Client: How does a binder grip a surface of threonine-rich strands and loops carrying aspartates? That is the problem posed by my target, a spore coat protein U/FanG domain-containing protein from Gammaproteobacteria.

The target sequence: MDKNMKKTLTALALGSTLMSTAVITSAAELTDSFDVLLNLQSSCTLDSTTDLDFGDQTDADVVAGNIDAANSVTVTCSNGADFTIGLTNGANFGDGPVATERAMKSANASYVSYQIFQDSGRTTAWTDTDDVAFNGTGASQNIDIYGRIPAQTPTIDAADTFNATGLALTDTVTVTLTY

The starting minibinder, 68 residues long: DDEGIDTITMNVSYGDDPRDRFRISINVNLKGLSPAERAKTLADALAFMRRVREKKLRRLRRRRARRQ

Predicted structure:
């Protein structure tokens, strides 16, 4: 950058003056750049689930309460990936003896209420408003889910056959994986 | 339900901006359910998926607002 650039040209003298033209050359370094970009995304798969099975229980056992069981959800997520697991409240929420809880149902609408918790101590409920956070390991990992039948009087419909062979009660909980 | 569909799997990506993109995977278990129970279970799962999506979108919008 030449600070001496003048905007006014003086008229050339037409006399016999020999003018030496000095050629000033400078090597200009032209540089430019480009960005290198990556949007690195995690990946996850929801591989499988096991059933939450409270097994064989008598009505006296259910009246006494605190029957515990557990199951797992198996996921494979990129190492260090953030993900959440959500659970529905099931198909029979509020229909059982404990009106604020999930419920298992028979074909003729007998009910037993049950709970799902986030922790093995069963102090933090897992409802459909809870998206529980985890981190991926890069390998298959189990997410444990903790169930409990609280003390209650089961609702047994007169249309059900309730004998020592047992009465099947079921519910369906749907799992989401958000990543 | 020996001859019915046992499981429906959905994997959905949300977000036009790669910085705010997220994915929801859901497996809907229909095994052993009557036709009426299948319909209800699927409808409930789809409604739940919409709620999960909306909650995540609200969090992402708040995060973007704080960055501005």
């Amino acid at each position: 950058m030449d600070k001496n650039m003048k905007k006014t040209l003086t008229a050339l003298a037409l006399g016999s003056t020999l003018m030496s033209t000095a050629v000033i050359t400078s090597a200009a370094e032209l540089t430019d750049s480009f960005d290198v970009l990556l949007n690195l995304q995690s990946s996850c798969t929801l591989d499988s689930t096991t059933d939450l099975d409270f097994g064989d229980q008598t009505d006296a056992d259910v009246v006494a309460g605190n029957i515990d069981a557990a199951n797992s959800v198996t996921v494979t997520c990129s190492n260090g990936a953030d993900f959440t697991i959500g659970l529905t409240n099931g198909a029979n929420f509020g229909d059982g003896p404990v009106a604020t809880e999930r419920a298992m149902k028979s074909a003729n609408a007998s009910y037993v209420s049950y709970q799902i918790f986030q922790d093995s101590g069963r102090t933090t409920a897992w409802t459909d408003t809870d998206d529980v956070a985890f981190n991926g390991t890069g390998a298959s990992q189990n997410i444990d889910i903790y169930g409990r039948i609280p003390a209650q009087t089961p609702t047994i419909d007169a249309a059900d056959t309730f004998n020592a062979t047992g009465l099947a009660l079921t519910d369906t909980v749907t799992v989401t994986l958000t990543y | 339900d020996d001859e019915g569909i046992d499981t429906i799997t959905m994997n959905v990506s949300y977000g036009d901006d790669p910085r705010d993109r997220f994915r929801i995977s859901i497996n809907v278990n229909l095994k052993g359910l009557s036709p009426a129970e299948r319909a209800k279970t699927l409808a409930d799962a789809l409604a739940f998926m919409r709620r999960v999506r909306e909650k995540k979108l609200r969090r992402l919008r708040r995060r973007r607002a704080r960055r501005q």

Consultant: Threonine offers both a methyl and a hydroxyl, so packing has to be reconciled with hydrogen bonding. The binder's second strand pairs with a target strand, while its helix lies across the neighbouring strands and loops. Everything said here about structures and binding comes from computational prediction rather than measurement.

Client: Each mutant is made from the best design so far, the parent sequence. Does predicted binding get worse or better with Arg23→Ser and Val52→Leu?

Consultant: On the binder's strand, Arg23 hydrogen-bonds to target Gln41 and lies against Tyr179, pairing with its backbone. On the helix, Val52 grazes target Asp131, Thr176 and Thr178. Binding most likely gets worse, and no reliable bound arrangement emerges. Serine may give up useful side-chain contacts, but either swap could be responsible.

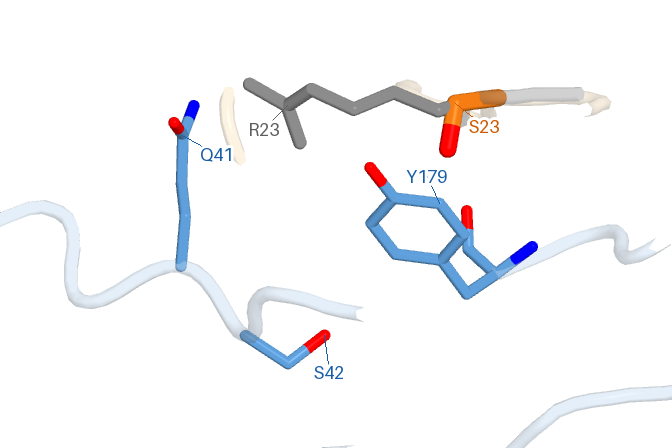
Arg23→Ser overlaid on the parent's pose near target Gln41 and Tyr179, with the old side chain gray, the new one orange and target residues blue. The close-ups each come from a single predicted structure, whose polar contacts are dashed; the text follows the consensus of the predictions, so the two can differ.

Client: Is weaker binding predicted with Arg21→Lys, Arg23→Ser, Asn27→Thr and Phe48→Arg?

Consultant: Besides Arg23's contacts, strand residue Arg21 brushes target Gln41, and Asn27 rests on target Leu46. Helix residue Phe48 covers target Gly86, Leu87, Thr88, Asp128 and Thr176. Yes, weaker binding is predicted, and the binder's placement becomes uncertain. Trading that broadly packed ring for a flexible charge is one plausible cause.

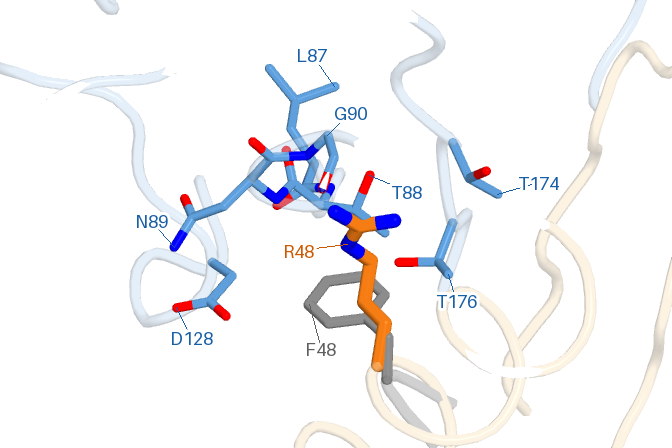
Phe48→Arg overlaid on the parent's pose near target Leu87, Thr88, Asp128 and Thr176.

Client: In what direction, if any, would Ile26→Glu, Asn29→Gln, Lys40→His and Thr41→Met move binding?

Consultant: Strand residue Ile26 sits against target Thr174 and Thr176. Binder Asn29 and Thr41 skim target Thr172, and helix residue Lys40 hydrogen-bonds to the backbone of target Ala91. The predicted direction is downward, with no dependable complex. Partly burying a glutamate could be costly, though it is not tested alone.

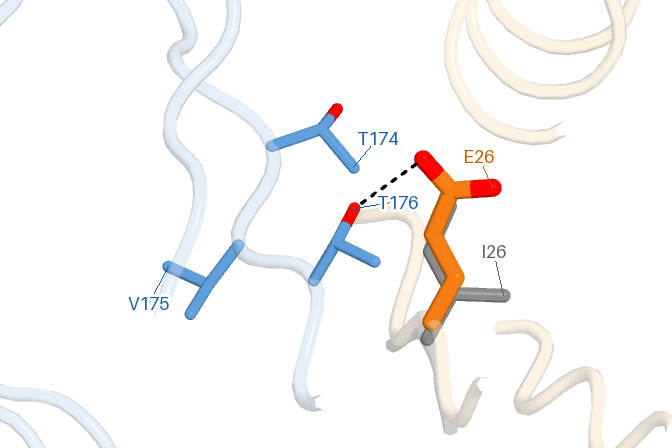
Ile26→Glu beside target Thr174, Val175 and Thr176.

Client: What is your best estimate for Ile24→His, Asn27→Trp, Phe48→Thr and Lys55→Tyr: is binding strengthened, weakened or preserved?

Consultant: Binder Asn27 and Phe48 sit as described, and strand residue Ile24 contacts target Thr176 and Thr178. From the helix, Lys55 bonds to the backbone of target Thr129 and forms a salt bridge with Asp131. Weakened, by this estimate, and no clear pose remains. Nonpolar packing and a charge pair are disturbed together, so the blame cannot be divided.

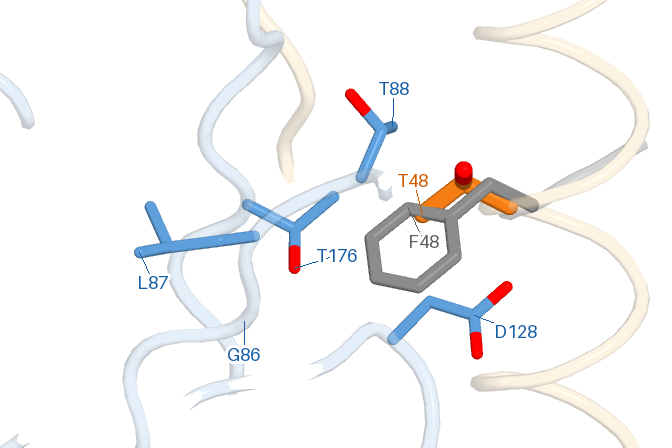
Phe48→Thr overlaid on the parent's pose near target Gly86, Leu87, Thr88, Asp128 and Thr176.

Client: Were the binder to carry Arg19→Lys and Asn27→Arg, how would it fare?

Consultant: Arg19 lies in a binder loop with no lasting target contact, while Asn27 touches target Leu46. It likely fares better, and both swaps enter the parent sequence. Lys19 still makes no stable contact, but Arg27 keeps the Leu46 packing and adds a backbone hydrogen bond to target Val175. Longer strand pairing probably explains the gain, with the side chain helping indirectly.

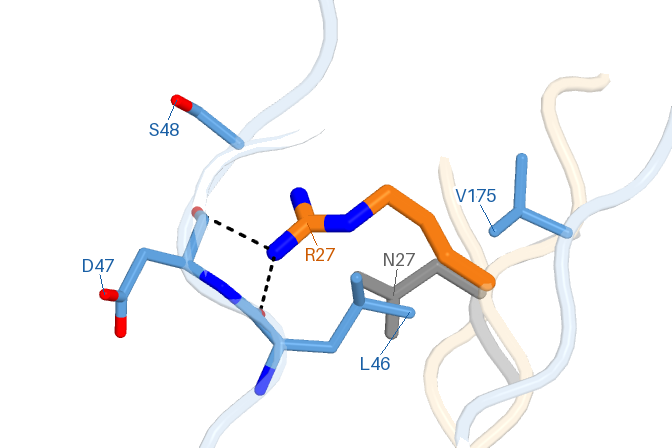
Asn27→Arg beside target Leu46, Asp47, Ser48 and Val175.

Client: Does predicted binding get worse or better with Ile26→Phe alone?

Consultant: This replaces the side chain resting on target Thr174 and Thr176. Far worse, most likely, with no trustworthy placement. Both residues are hydrophobic, so I infer that the ring is too bulky where the paired strands run close together.

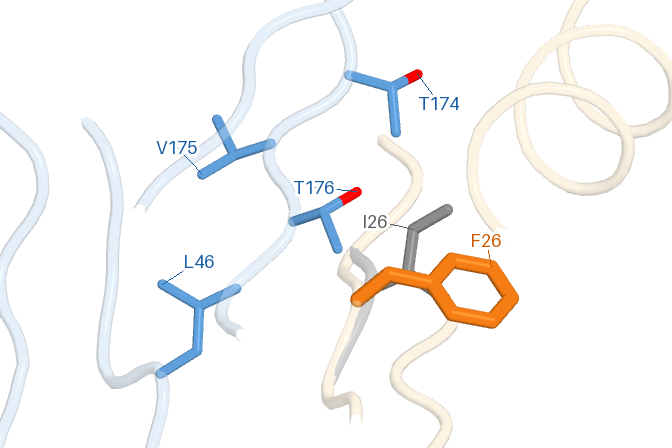
Ile26→Phe beside target Thr174, Val175 and Thr176.

Client: Is the mutant with Ile26→Tyr and Leu33→Tyr expected to bind less well than the parent sequence?

Consultant: Ile26 meets the same threonines, and binder loop residue Leu33 only just reaches target Thr172. Yes, much weaker binding is expected. The pose is unresolved, but the result fits crowding at position 26, whatever the second tyrosine contributes.

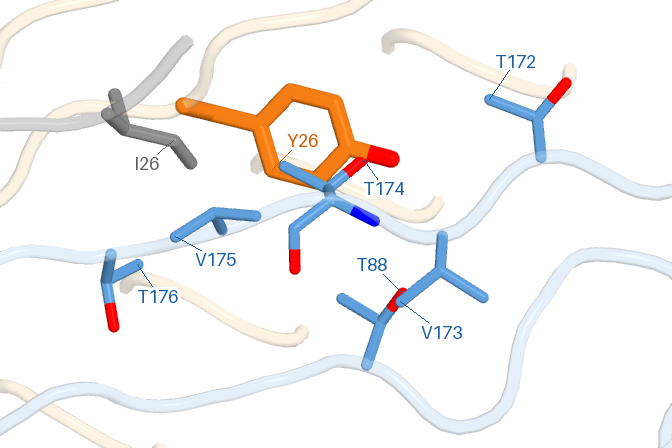
Ile26→Tyr overlaid on the parent's pose near target Thr88, Thr174 and Thr176.

Client: Which way would Ser25→Ala, Ile26→Tyr, Arg27→Phe and Arg59→Gln move binding?

Consultant: Ser25 lies against target Leu177 and pairs with its backbone, binder Ile26 and Arg27 continue the strand contact, and helix residue Arg59 forms a salt bridge with target Asp131. Sharply downward, by prediction, without a settled complex. A ring at position 26 is again suspect, and removing the charge pair may add to the cost.

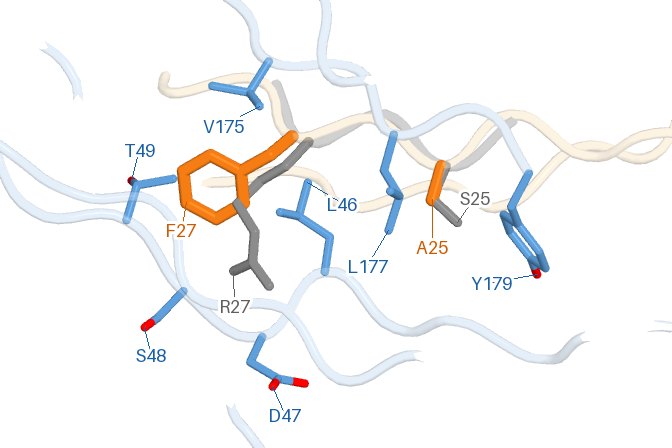
Arg27→Phe and Ser25→Ala beside target Leu46, Val175 and Leu177.

Client: Could you estimate whether Asn29→Leu with Val52→Met strengthens, weakens or preserves binding?

Consultant: Both make only glancing contacts, Asn29 with target Thr172, and Val52 with target Asp131, Thr176 and Thr178. The pair weakens it greatly, by this estimate. No reliable contacts are available to explain why. Both mutants that enlarge Val52 lose ground, suggesting limited room, but neither isolates that swap.

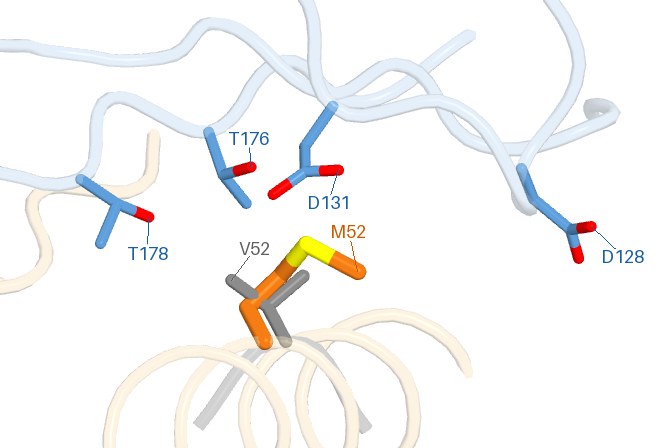
Val52→Met beside target Asp131, Thr176 and Thr178.

Client: How would the binder fare with Arg27→Glu and Lys56→Arg?

Consultant: Arg27 engages target Leu46 and Val175, while helix residue Lys56 has no consistent partner. Likely worse than the parent sequence, with its position on the target unclear. Glutamate might be repelled by nearby target Asp47, though the accompanying swap leaves that open.

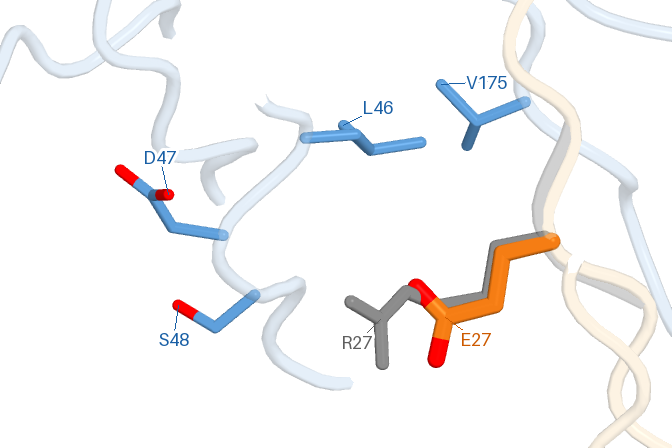
Arg27→Glu beside target Leu46, Asp47, Ser48 and Val175.

Client: Is predicted binding worse or better with Lys55→Arg?

Consultant: Lys55 links the backbone of target Thr129 with the carboxylate of Asp131. Far better, most likely, and the swap joins the parent sequence. Arg55 retains the salt bridge, lies against target Thr129 and hydrogen-bonds to the backbone of Asp128. Binder Lys56 also settles onto target Thr178. The charge is unchanged, so the advantage probably comes from arginine's flat guanidinium group, whose several donors can engage more of this loop at once.

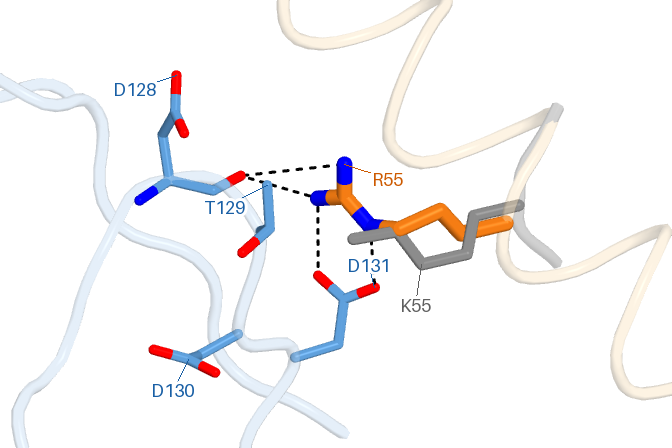
Lys55→Arg beside target Asp128, Thr129 and Asp131.

Client: Would weaker binding be expected from Phe22→Met and Lys56→Tyr?

Consultant: Strand residue Phe22 grazes target Thr178 and Tyr179, and Lys56 now rests on that same threonine. Yes, much weaker binding is predicted. Met22 gains packing against target Thr178, while Tyr56 finds no stable contact. That modest exchange does not explain so large a drop.

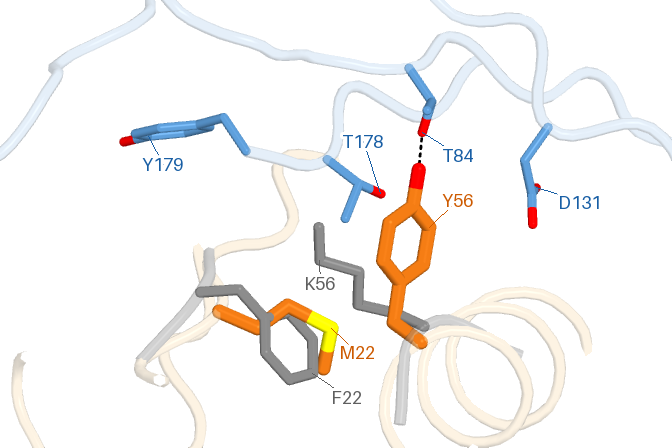
Phe22→Met and Lys56→Tyr beside target Asp131, Thr178 and Tyr179.

Client: In what direction would Ile24→Val and Arg55→Gly take binding?

Consultant: Ile24 spans target Thr176 and Thr178, and Arg55 holds the target's acidic loop. Steeply downward is the prediction, with no convincing bound state. Glycine removes the whole arginine side chain and tends to destabilize helices, making it the likelier culprit, although valine also offers less packing surface.

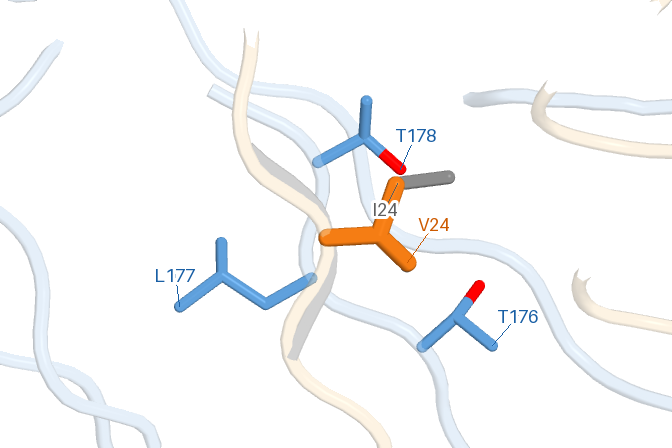
Ile24→Val beside target Thr176, Leu177 and Thr178.

Client: By your estimate, does Phe48→Gln strengthen, weaken or preserve binding?

Consultant: The ring covers target Gly86, Leu87, Thr88, Asp128 and Thr176. The swap weakens binding greatly, by this estimate. Gln48 hydrogen-bonds to the backbones of target Leu87 and Asp128, but its packing shrinks to Thr88 and Asp128. Elsewhere, binder Ile24 loses target Thr176 and binder Lys56 loses target Thr178, while binder Ser25, Lys40 and Thr41 pick up target Leu177, Ala91 and Thr172, respectively. Apparently, new hydrogen bonds, which must compete with water, cannot replace the ring's broad coverage.

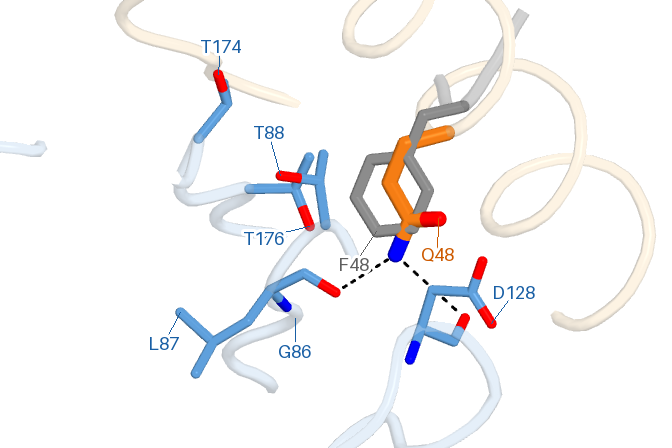
Phe48→Gln beside target Gly86, Leu87, Thr88, Asp128 and Thr176.

Client: Were the binder to carry Tyr14→Leu, Ser25→Val, Ile26→Ala and Val28→Ile, how would it compare?

Consultant: Binder loop residue Tyr14 has no regular target contact. Along the strand, Ser25 pairs with target Leu177, Ile26 meets target Thr174 and Thr176, and Val28 skims target Thr174. Likely better than the parent sequence, so all four are carried forward.

Val25 keeps the backbone pairing, Ala26 only brushes target Thr174, Val175 and Thr176, and Leu14 and Ile28 behave like their predecessors. Binder Arg23 loses its bond to target Gln41, and binder Lys56 leaves target Thr178, so contacts alone do not explain the gain. Valine may favor the strand shape and alanine may ease crowding, but no single swap can take the credit.

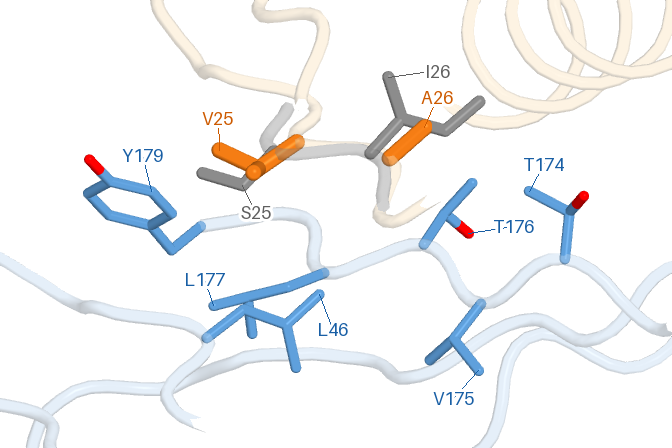
Ser25→Val and Ile26→Ala beside target Thr174, Val175, Thr176 and Leu177.

Client: Does predicted binding get worse or better with Ile28→Phe and Arg55→His?

Consultant: Ile28 lightly touches target Thr174, while Arg55 engages target Asp128, Thr129 and Asp131. Far worse, most likely. Phe28 sits more fully against target Thr174, but His55 has no steady hold on the target. Histidine is shorter and mostly neutral, so losing the loop probably outweighs the added packing.

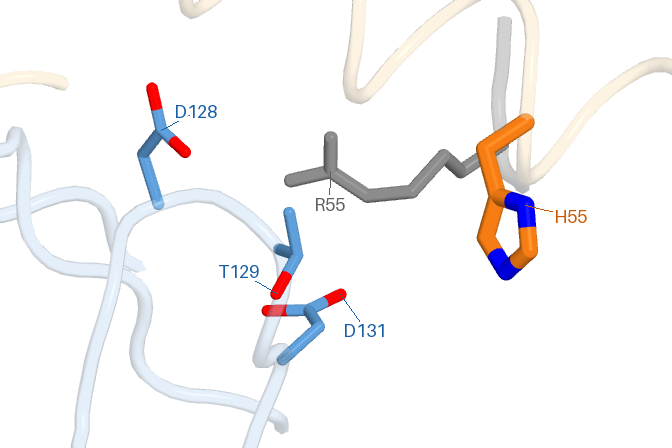
Arg55→His beside target Asp128, Thr129 and Asp131.

Client: Which design comes out best overall?

Consultant: The one carrying Tyr14→Leu, Arg19→Lys, Ser25→Val, Ile26→Ala, Asn27→Arg, Val28→Ile and Lys55→Arg. It is predicted to bind far better than the start, and its interface is modelled with confidence.

Its sequence: DDEGIDTITMNVSLGDDPKDRFRIVARINLKGLSPAERAKTLADALAFMRRVRERKLRRLRRRRARRQ

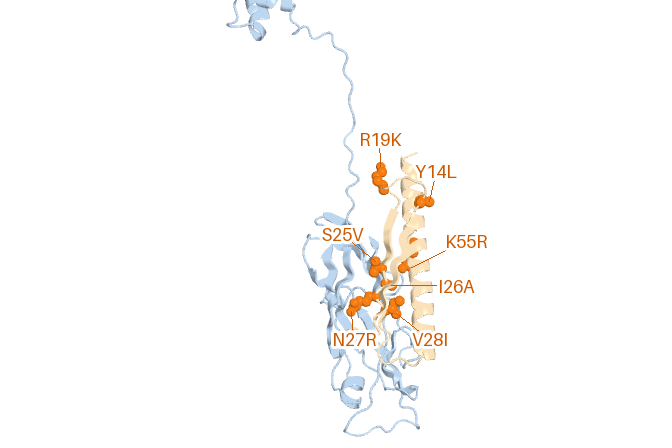
The final complex, with the target pale blue, the binder pale orange and side chains that differ from the start as orange spheres.

Client: What does this target want from a binder, then?

Consultant: The predictions favor a strand whose positions 23, 25 and 27 pair with the backbones of target Tyr179, Leu177 and Val175. On that strand, Ile24 supplies branched nonpolar packing against target Thr176 and Thr178, and the long Arg27 lies along target Leu46 and Ser48. Position 26 accommodates alanine or isoleucine.

On the helix, they favor Phe48 over the patch around target Leu87 and Arg55 at the acidic loop, the two choices best supported by single swaps. Binder Ala45 against target Thr174 and the salt bridge from binder Arg51 to target Asp128 complete the interface, though neither is varied.

They argue against a ring at position 26, a polar replacement for Phe48, and a short or neutral residue at 55. More tentatively, since these swaps never come alone, they discourage glutamate at 26 or 27 and extra bulk at 52.